# Stepwise replacements in a minibinder against a Toprim domain-containing protein

An aromatic ring sits in the middle of this site: a phenylalanine at the start of a target helix, between a strand edge and a broad helical face. The target is a Toprim domain-containing protein from Bacteroidales, and the sequence shown may be only one domain of it. The binder is a 64-residue minibinder.

Target sequence: MELRNRFFKGCIPPKDISLKHNGSDVCAVFEGFMDYLSAMQLGIIASDQLVLNSVSNVEMAVEALQGYERIECFLDNDEAGRRTFQRLHDCFGERVIDRSSLYADHKDLNEFLLSKNAGNNV

Starting binder sequence: QKIVIFDIEEILKYFIYYFYKEIERIYKRYKKNGNKKELRKEIIRIIRYYFKIFLKIIKEFMKQ

The two are predicted to dock like this:
Amino acid sequence: MELRNRFFKGCIPPKDISLKHNGSDVCAVFEGFMDYLSAMQLGIIASDQLVLNSVSNVEMAVEALQGYERIECFLDNDEAGRRTFQRLHDCFGERVIDRSSLYADHKDLNEFLLSKNAGNNV
Amino acid sequence: QKIVIFDIEEILKYFIYYFYKEIERIYKRYKKNGNKKELRKEIIRIIRYYFKIFLKIIKEFMKQ
Repeated sequence: MELRNRFFKGCIPPKDISLKHNGSDVCAVFEGFMDYLSAMQLGIIASDQLVLNSVSNVEMAVEALQGYERIECFLDNDEAGRRTFQRLHDCFGERVIDRSSLYADHKDLNEFLLSKNAGNNV
Repeated sequence: QKIVIFDIEEILKYFIYYFYKEIERIYKRYKKNGNKKELRKEIIRIIRYYFKIFLKIIKEFMKQ
């Protein structure tokens, strides 16, 4: 059955880079939208934020990140995430900081936060 | 344009999408194993998690 729901289609995250400007010289890089939401819940939203939405966007991210003094990566602890970090580090050197140690025992930031969420209602 | 600027409407739209995908995933697992206790437990956990995020999104929006 073909379901034509324009609202749901409009809710599908884009395959393009998402960028939120906060006027910062620092940009946090997330692999997916849920990682961004986890960072919001953790209070890491003071810098600019970039969400890749696909590892195929890394070259566009390199272009978007040129002006930042520091680039903080919250990428997945898998092959694709490590490859993406390596590419950014190749481009920007010491300006790229790997923050994945925050959730070293988890695949990504979202999984880490889910494991800590005890179902608070307040 | 390959860069999408995040605003509150975009954030809420994608929040709804991911919440739906999580519920769908939990239900598919239930269809495979028939475990009603696991289904209920996982749904409650996901609802609580996404509700907490929703409140955070609203709080950030209301600061503006």

The ring belongs to target Phe33. In the starting design, binder Phe6 packs against it, while the binder's N-terminal segment pairs backbone to backbone with target Ile17 and Leu19. Binder helix 1 runs past Phe33 and the loop at Cys11 to Pro14; helix 2 covers target Leu37, Met40, Asn110 and Leu114. Structures and binding effects alike are computed, the latter from how a structure prediction model scores the interface; nothing here is measured. Each trial modifies the working design, the best-scoring version so far.

## 1. p.Phe15Asn and p.Lys56Leu

This pair of replacements is predicted to be helpful, and it enters the working design. In helix 1, Phe15 only grazes target Phe33 and Leu37; Asn15 packs on Leu37. In helix 2, Lys56 lies against target Met40 and Gln41, and Leu56 keeps Gln41. A nonpolar side chain plausibly suits the helical face near Met40, but the two effects are not separated.

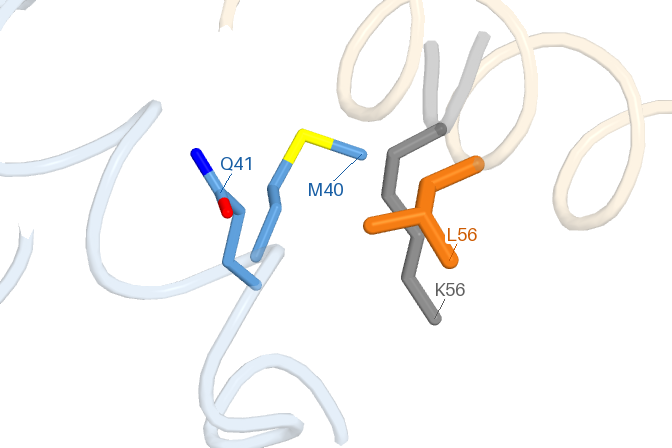
Close-up of p.Lys56Leu, with the old side chain in gray, the new one in orange and target Met40 and Gln41 in blue. Throughout, dashed lines are the polar contacts of just the one model drawn; only those that persist from model to model count as bonds in the text.

## 2. p.Ile53Leu

The replacement is computed to be strongly unfavorable, so the working design keeps Ile53. This helix 2 residue packs on target Leu37 and Gln41. With Leu53, the model finds no placement it trusts. Both side chains are nonpolar and equal in size, so the contacts do not explain so large a drop.

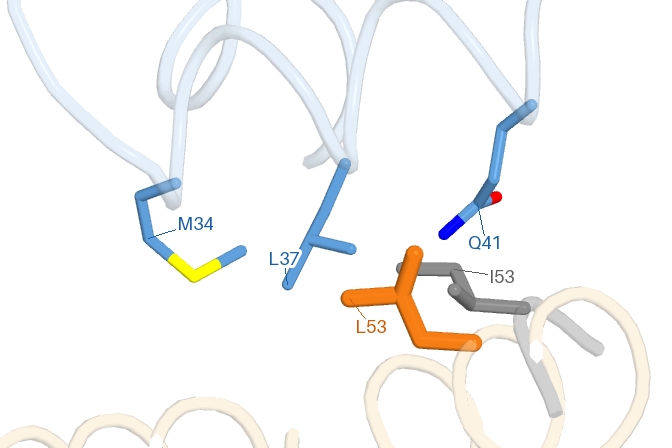
Close-up of p.Ile53Leu beside target Met34, Leu37 and Gln41.

## 3. p.Lys52Glu

With this replacement the design is expected to be a much weaker binder, and it is set aside. Lys52, in helix 2, packs on target Gln41; the Glu52 version has no dependable modelled position. The reversal of charge may be at fault, although no charged target partner is seen for Lys52.

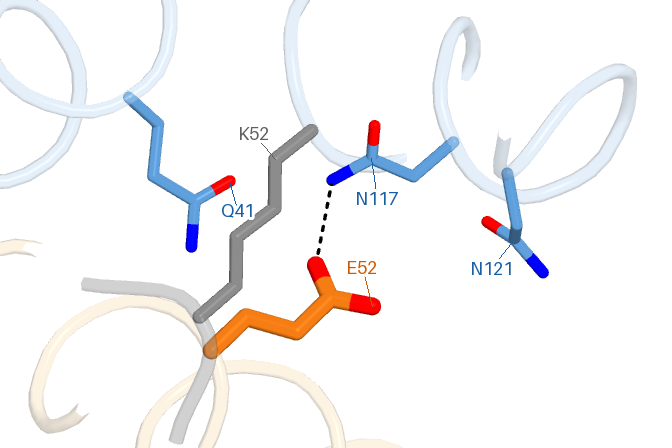
Close-up of p.Lys52Glu beside target Gln41, Asn117 and Asn121.

## 4. p.Ile11Met

The replacement is predicted to boost binding and becomes part of the working design. In helix 1, Ile11 packs on target Lys20 and Tyr36. Met11 keeps Tyr36, gives up Lys20 and adds Leu37 and Met40. A longer, flexible nonpolar side chain probably reaches more of this greasy surface.

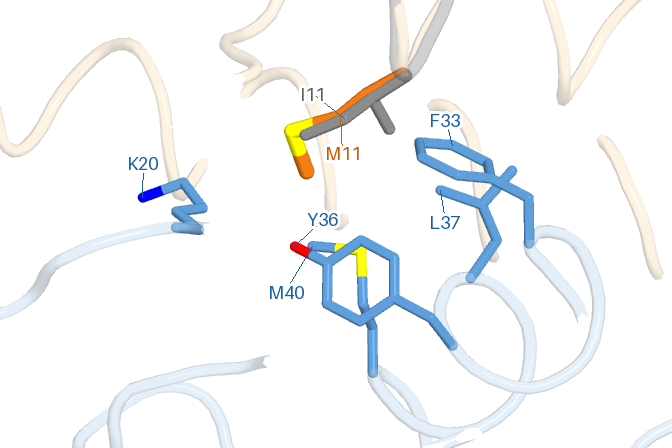
Close-up of p.Ile11Met beside target Lys20, Phe33, Tyr36, Leu37 and Met40.

## 5. p.Phe6Lys, p.Glu22Met and p.Ile57Ser

Together these replacements are predicted to be very harmful, and the working design stays as it was. Phe6, in the N-terminal loop, packs among target Ser18, Leu19, Lys20, Phe33 and Tyr36. Glu22 in helix 1 touches Leu114, and Ile57 in helix 2 covers Leu37 and Met40. The variant yields no reliable pose. A lysine at position 6 would bring positive charge close to target Lys20, a likely problem, but the trial does not isolate it.

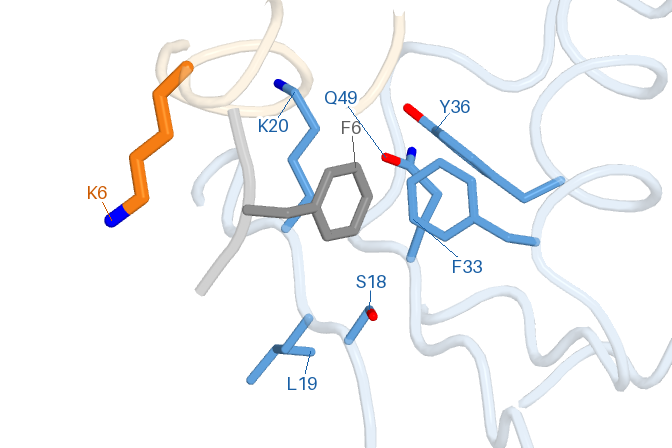
Close-up of p.Phe6Lys, the variant laid onto the earlier design's pose, beside target Ser18, Leu19, Lys20, Phe33, Tyr36 and Gln49.

## 6. p.Phe6Tyr and p.Met11Phe

The pair is expected to make a far weaker binder and is not carried forward. Phe6 holds the same pocket around target Phe33 and Tyr36, and Met11 packs on Tyr36, Leu37 and Met40. Neither new side chain is placed with any certainty. Tyr6 adds a polar hydroxyl to a largely nonpolar setting, which may not be welcome; the share due to Phe11 is unknown.

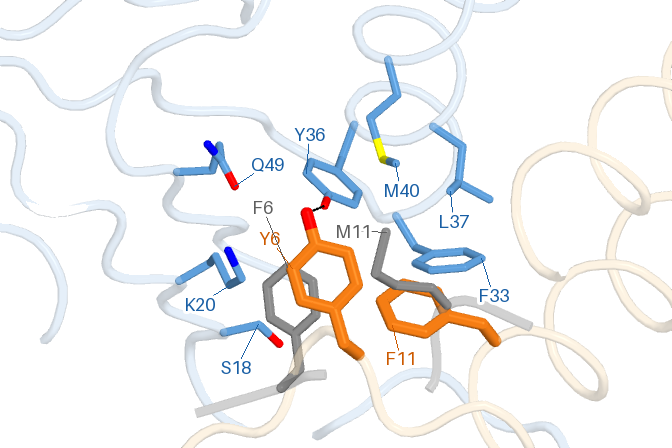
Close-up of p.Met11Phe and p.Phe6Tyr beside target Ser18, Lys20, Phe33, Tyr36, Leu37, Met40 and Gln49.

## 7. p.Val4Ile, p.Tyr17Met and p.Ile53Val

This combination is predicted to diminish binding sharply, so it is dropped. Val4, in the loop, pairs through its backbone with target Ile17 and Leu19; Ile4 merely skims Ser18 and Leu19. Tyr17, in helix 1, packs on Cys11 and Pro13, whereas Met17 has no lasting target contact. In helix 2, Val53 has a looser hold than Ile53 on Leu37 and Gln41, perhaps because it is smaller. The whole pose moves, and a new hydrogen bond from Tyr50 to Asn110 does not make up for it.

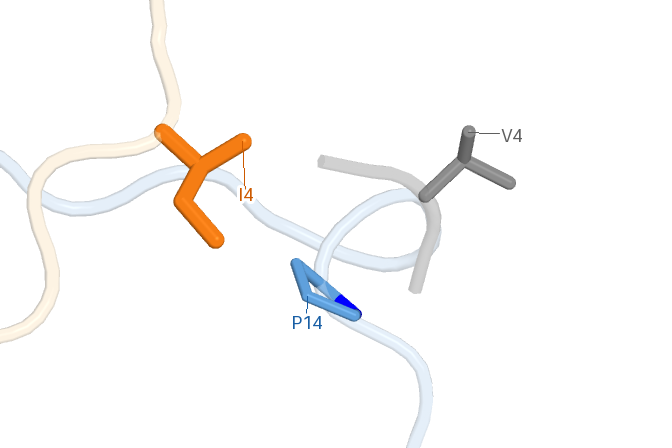
Close-up of p.Val4Ile, the old binder laid onto the new pose, beside target Pro14.

## 8. p.Ile3Leu, p.Tyr17Lys and p.Tyr18Trp

The three replacements are computed to be unfavorable, and the working design is unchanged. In the loop, Ile3 packs on target Ile17, Leu19 and Met60, while Leu3 makes only slight contact there. In helix 1, Lys17 loses the Cys11 and Pro13 contacts of Tyr17, and Trp18 stays on Met34 as Tyr18 did. Swapping an aromatic ring for a charged chain at 17 may contribute, but the pose also shifts and no single cause stands out.

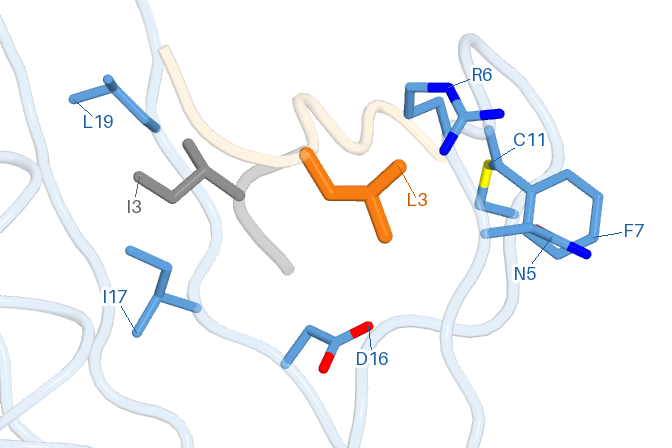
Close-up of p.Ile3Leu beside target Asn5, Arg6, Phe7, Cys11, Asp16, Ile17 and Leu19.

## 9. p.Arg45Met

This replacement is predicted to be severely harmful; Arg45 remains. From helix 2, its side chain hydrogen-bonds to the backbone of target Leu114 and packs on Asn117 and Ala118. No trustworthy pose emerges with Met45. Methionine is nonpolar and cannot replace that hydrogen bond, a probable reason for the loss.

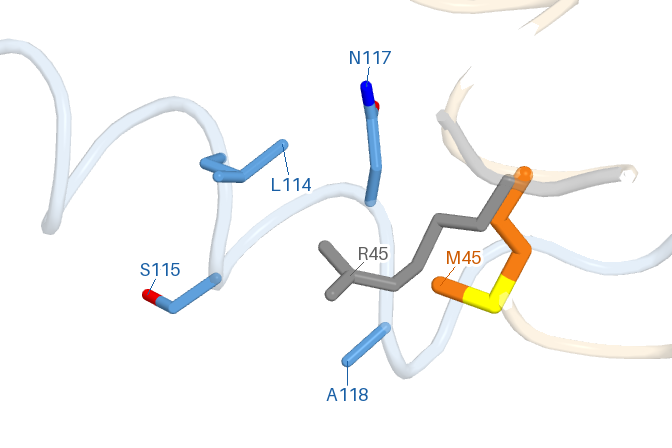
Close-up of p.Arg45Met, the variant laid onto the earlier design's pose, beside target Leu114, Ser115, Asn117 and Ala118.

## 10. p.Tyr14Gln

The modified design is expected to be a stronger binder and becomes the working design. Tyr14, in helix 1, packs on target Cys11, Ile12, Pro13, Pro14 and Phe33, and its side chain hydrogen-bonds to the backbone of Ile12. Gln14 bonds instead to the backbone of Cys11 and keeps Pro13 and Phe33. Its polar end can still hydrogen-bond, but with fewer local contacts the gain is not fully explained. Elsewhere, Phe6 now also packs on Val51.

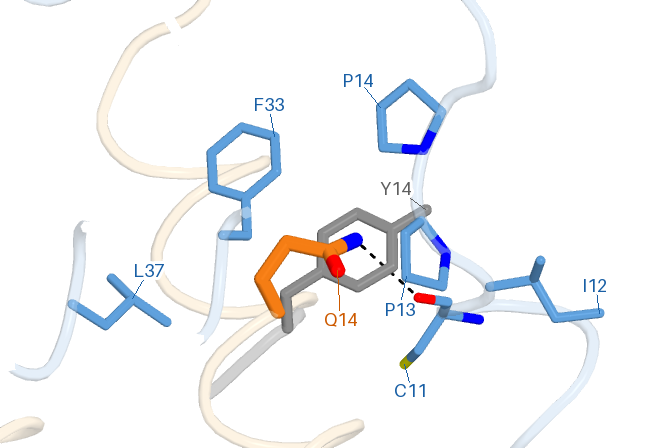
Close-up of p.Tyr14Gln beside target Cys11, Ile12, Pro13, Pro14, Phe33 and Leu37.

## 11. p.Lys2Asn

The replacement is predicted to be roughly neutral and is not adopted. Lys2, in the loop, packs on target Asp16 and pairs through its backbone with Ile17. Asn2 loses the first contact and keeps the second. A backbone bond depends little on the side chain, which may be why so little changes.

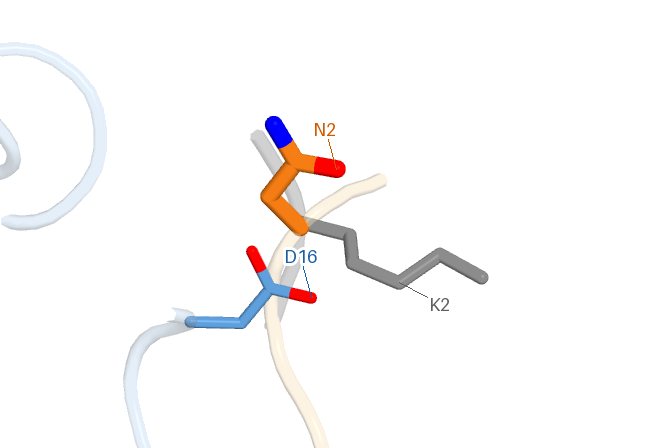
Close-up of p.Lys2Asn beside target Asp16.

## 12. p.Ile5Met, p.Arg48Lys and p.Glu60Thr

As a set, these replacements are computed to be highly unfavorable, and they are rejected. Ile5, in the loop, packs on target Leu19 and His21; Met5 barely meets Ser18 and Leu19. In helix 2, Arg48 loses its hydrogen bond to Asn121 on becoming lysine, and residue 60 has only faint contact either way. The salt bridge between binder Asp7 and target Lys20 also disappears. Losing these polar links may matter, though the trial cannot apportion the blame.

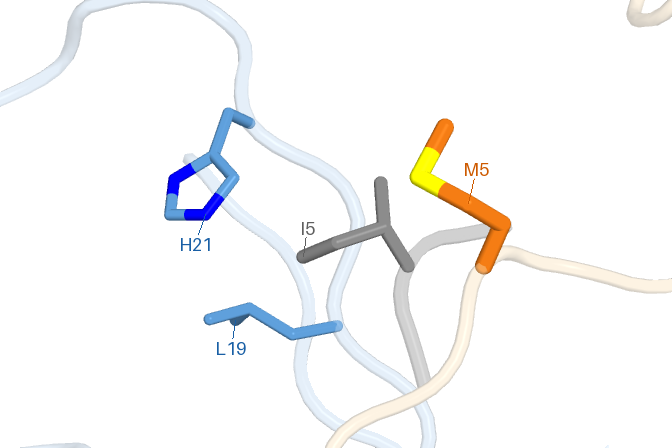
Close-up of p.Ile5Met beside target Leu19 and His21.

## 13. p.Ile44Lys

A much weaker binder is expected from this replacement, so Ile44 stays. Neither side chain at this helix 2 position has a stable contact with the target, yet the pose shifts: the backbone pairing of Lys2 with target Ile17 is lost, as is the packing of Ile3 on Met60 and Ala64. Ile44 may support the binder's own fold, where a charge would be unwelcome, but the target contacts cannot confirm this.

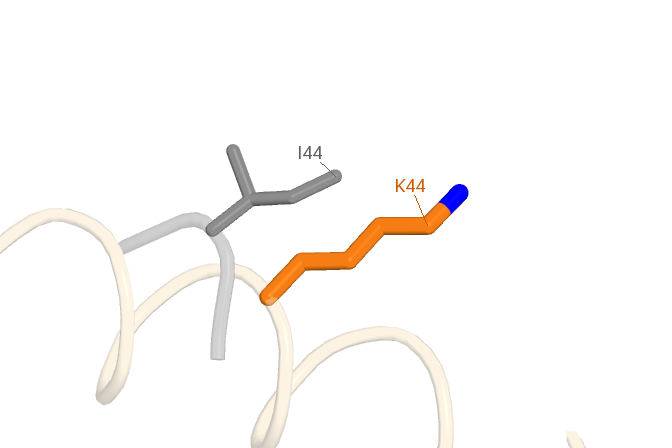
Close-up of p.Ile44Lys, with no target residue close enough to be drawn.

## 14. p.Val4Ser, p.Tyr49Val and p.Ile53Leu

This set is predicted to be helpful and is carried forward. Ser4 keeps the backbone pairing with target Ile17 and Leu19 and adds a hydrogen bond to Asp16, as a small polar residue can. In helix 2, Val49 gives up Tyr49's hydrogen bonds to Ser38, Gln41 and Asn110 but still packs on Leu114 and Asn117. Leu53 holds Leu37 and Gln41 and gains Leu113. The pose shifts, with a new salt bridge from binder Glu10 to target Lys15. Leu53 is thus acceptable in this company, though not in trial 2; which replacement brings the gain is unresolved.

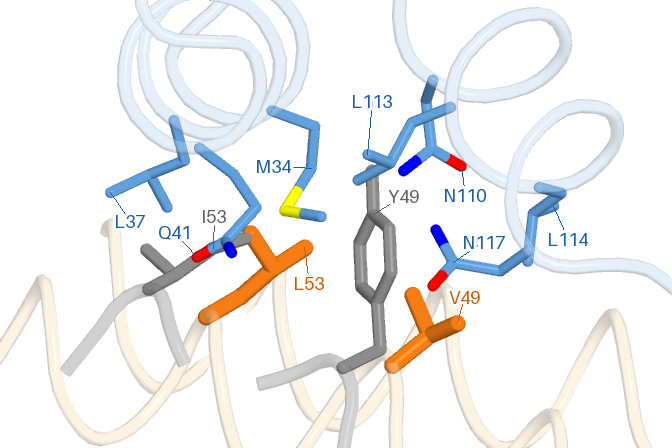
Close-up of p.Tyr49Val and p.Ile53Leu beside target Met34, Leu37, Gln41, Asn110, Leu113, Leu114 and Asn117.

## 15. p.Gln14Phe, p.Leu56Gln and p.Ile57Met

The combination is predicted to diminish binding greatly, and the working design stands. Gln14 packs on target Phe33, Leu56 on Met40 and Gln41, and Ile57 on Leu37. The model cannot settle the new side chains. Gln56 would set a polar group against Met40, a possible weakness, but the three effects remain entangled.

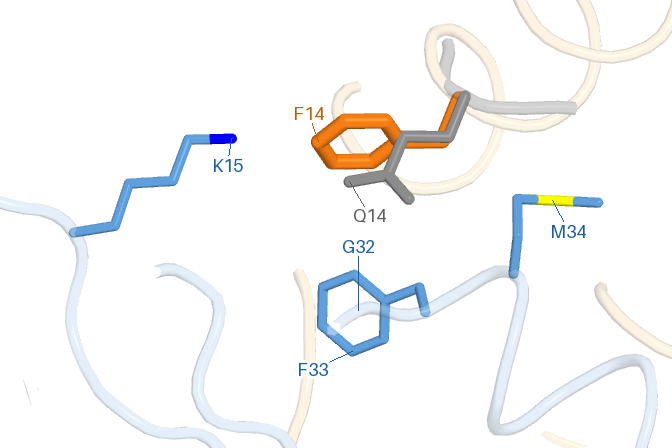
Close-up of p.Gln14Phe, the variant laid onto the earlier design's pose, beside target Lys15, Gly32, Phe33 and Met34.

## 16. p.Glu60Leu

The replacement is computed to be markedly unfavorable, and Glu60 is retained. At this point Glu60, in helix 2, forms a salt bridge with target Lys20. Leu60 packs on Met40 instead, and the pose shifts, costing Ile3 its contacts with Ile17 and Leu19. The lost pairing of opposite charges is the likeliest reason.

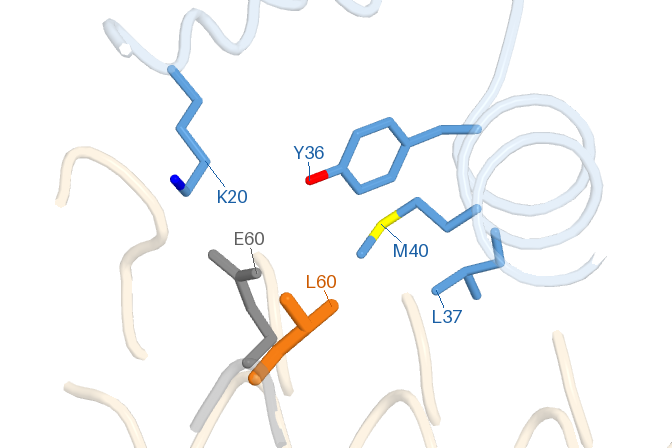
Close-up of p.Glu60Leu beside target Lys20, Tyr36, Leu37 and Met40.

## The resulting design

The best design overall is the one from trial 14, predicted to bind far better than the start.

Final binder sequence: QKISIFDIEEMLKQNIYYFYKEIERIYKRYKKNGNKKELRKEIIRIIRVYFKLFLLIIKEFMKQ

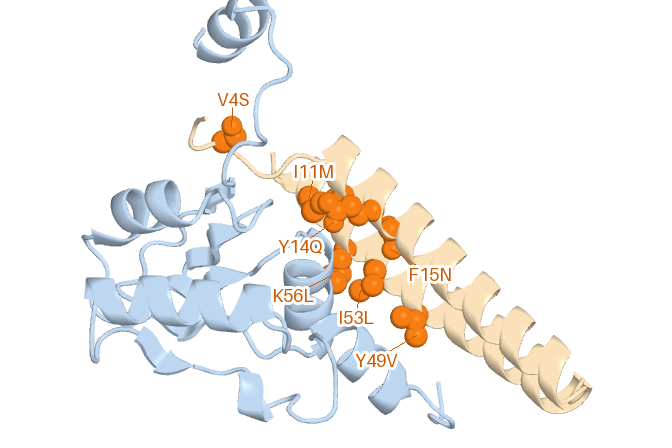
The whole final complex, with the target in pale blue, the binder in pale orange and the side chains that differ from the start as orange spheres.

## What this target wants from a binder

The predictions favor an N-terminal segment that pairs by backbone with target Ile17 and Leu19, with a small polar residue at position 4 near Asp16. Position 6 carries the centre of the site: phenylalanine fits around Phe33 and Tyr36, and both trials that replaced it fared badly, though never alone. Flexible, nonpolar methionine is favored at 11, and glutamine over tyrosine at 14.

On helix 2, nonpolar side chains at 53, 56 and 57 suit Leu37, Met40 and Leu113, with leucine at 53 depending on its surroundings. Arg45 is best kept for the Leu114 backbone, and Glu60 for Lys20. The predictions advise against a negative charge at 52, a nonpolar residue at 45 or 60, and a charge at 44, even though that last position does not touch the target.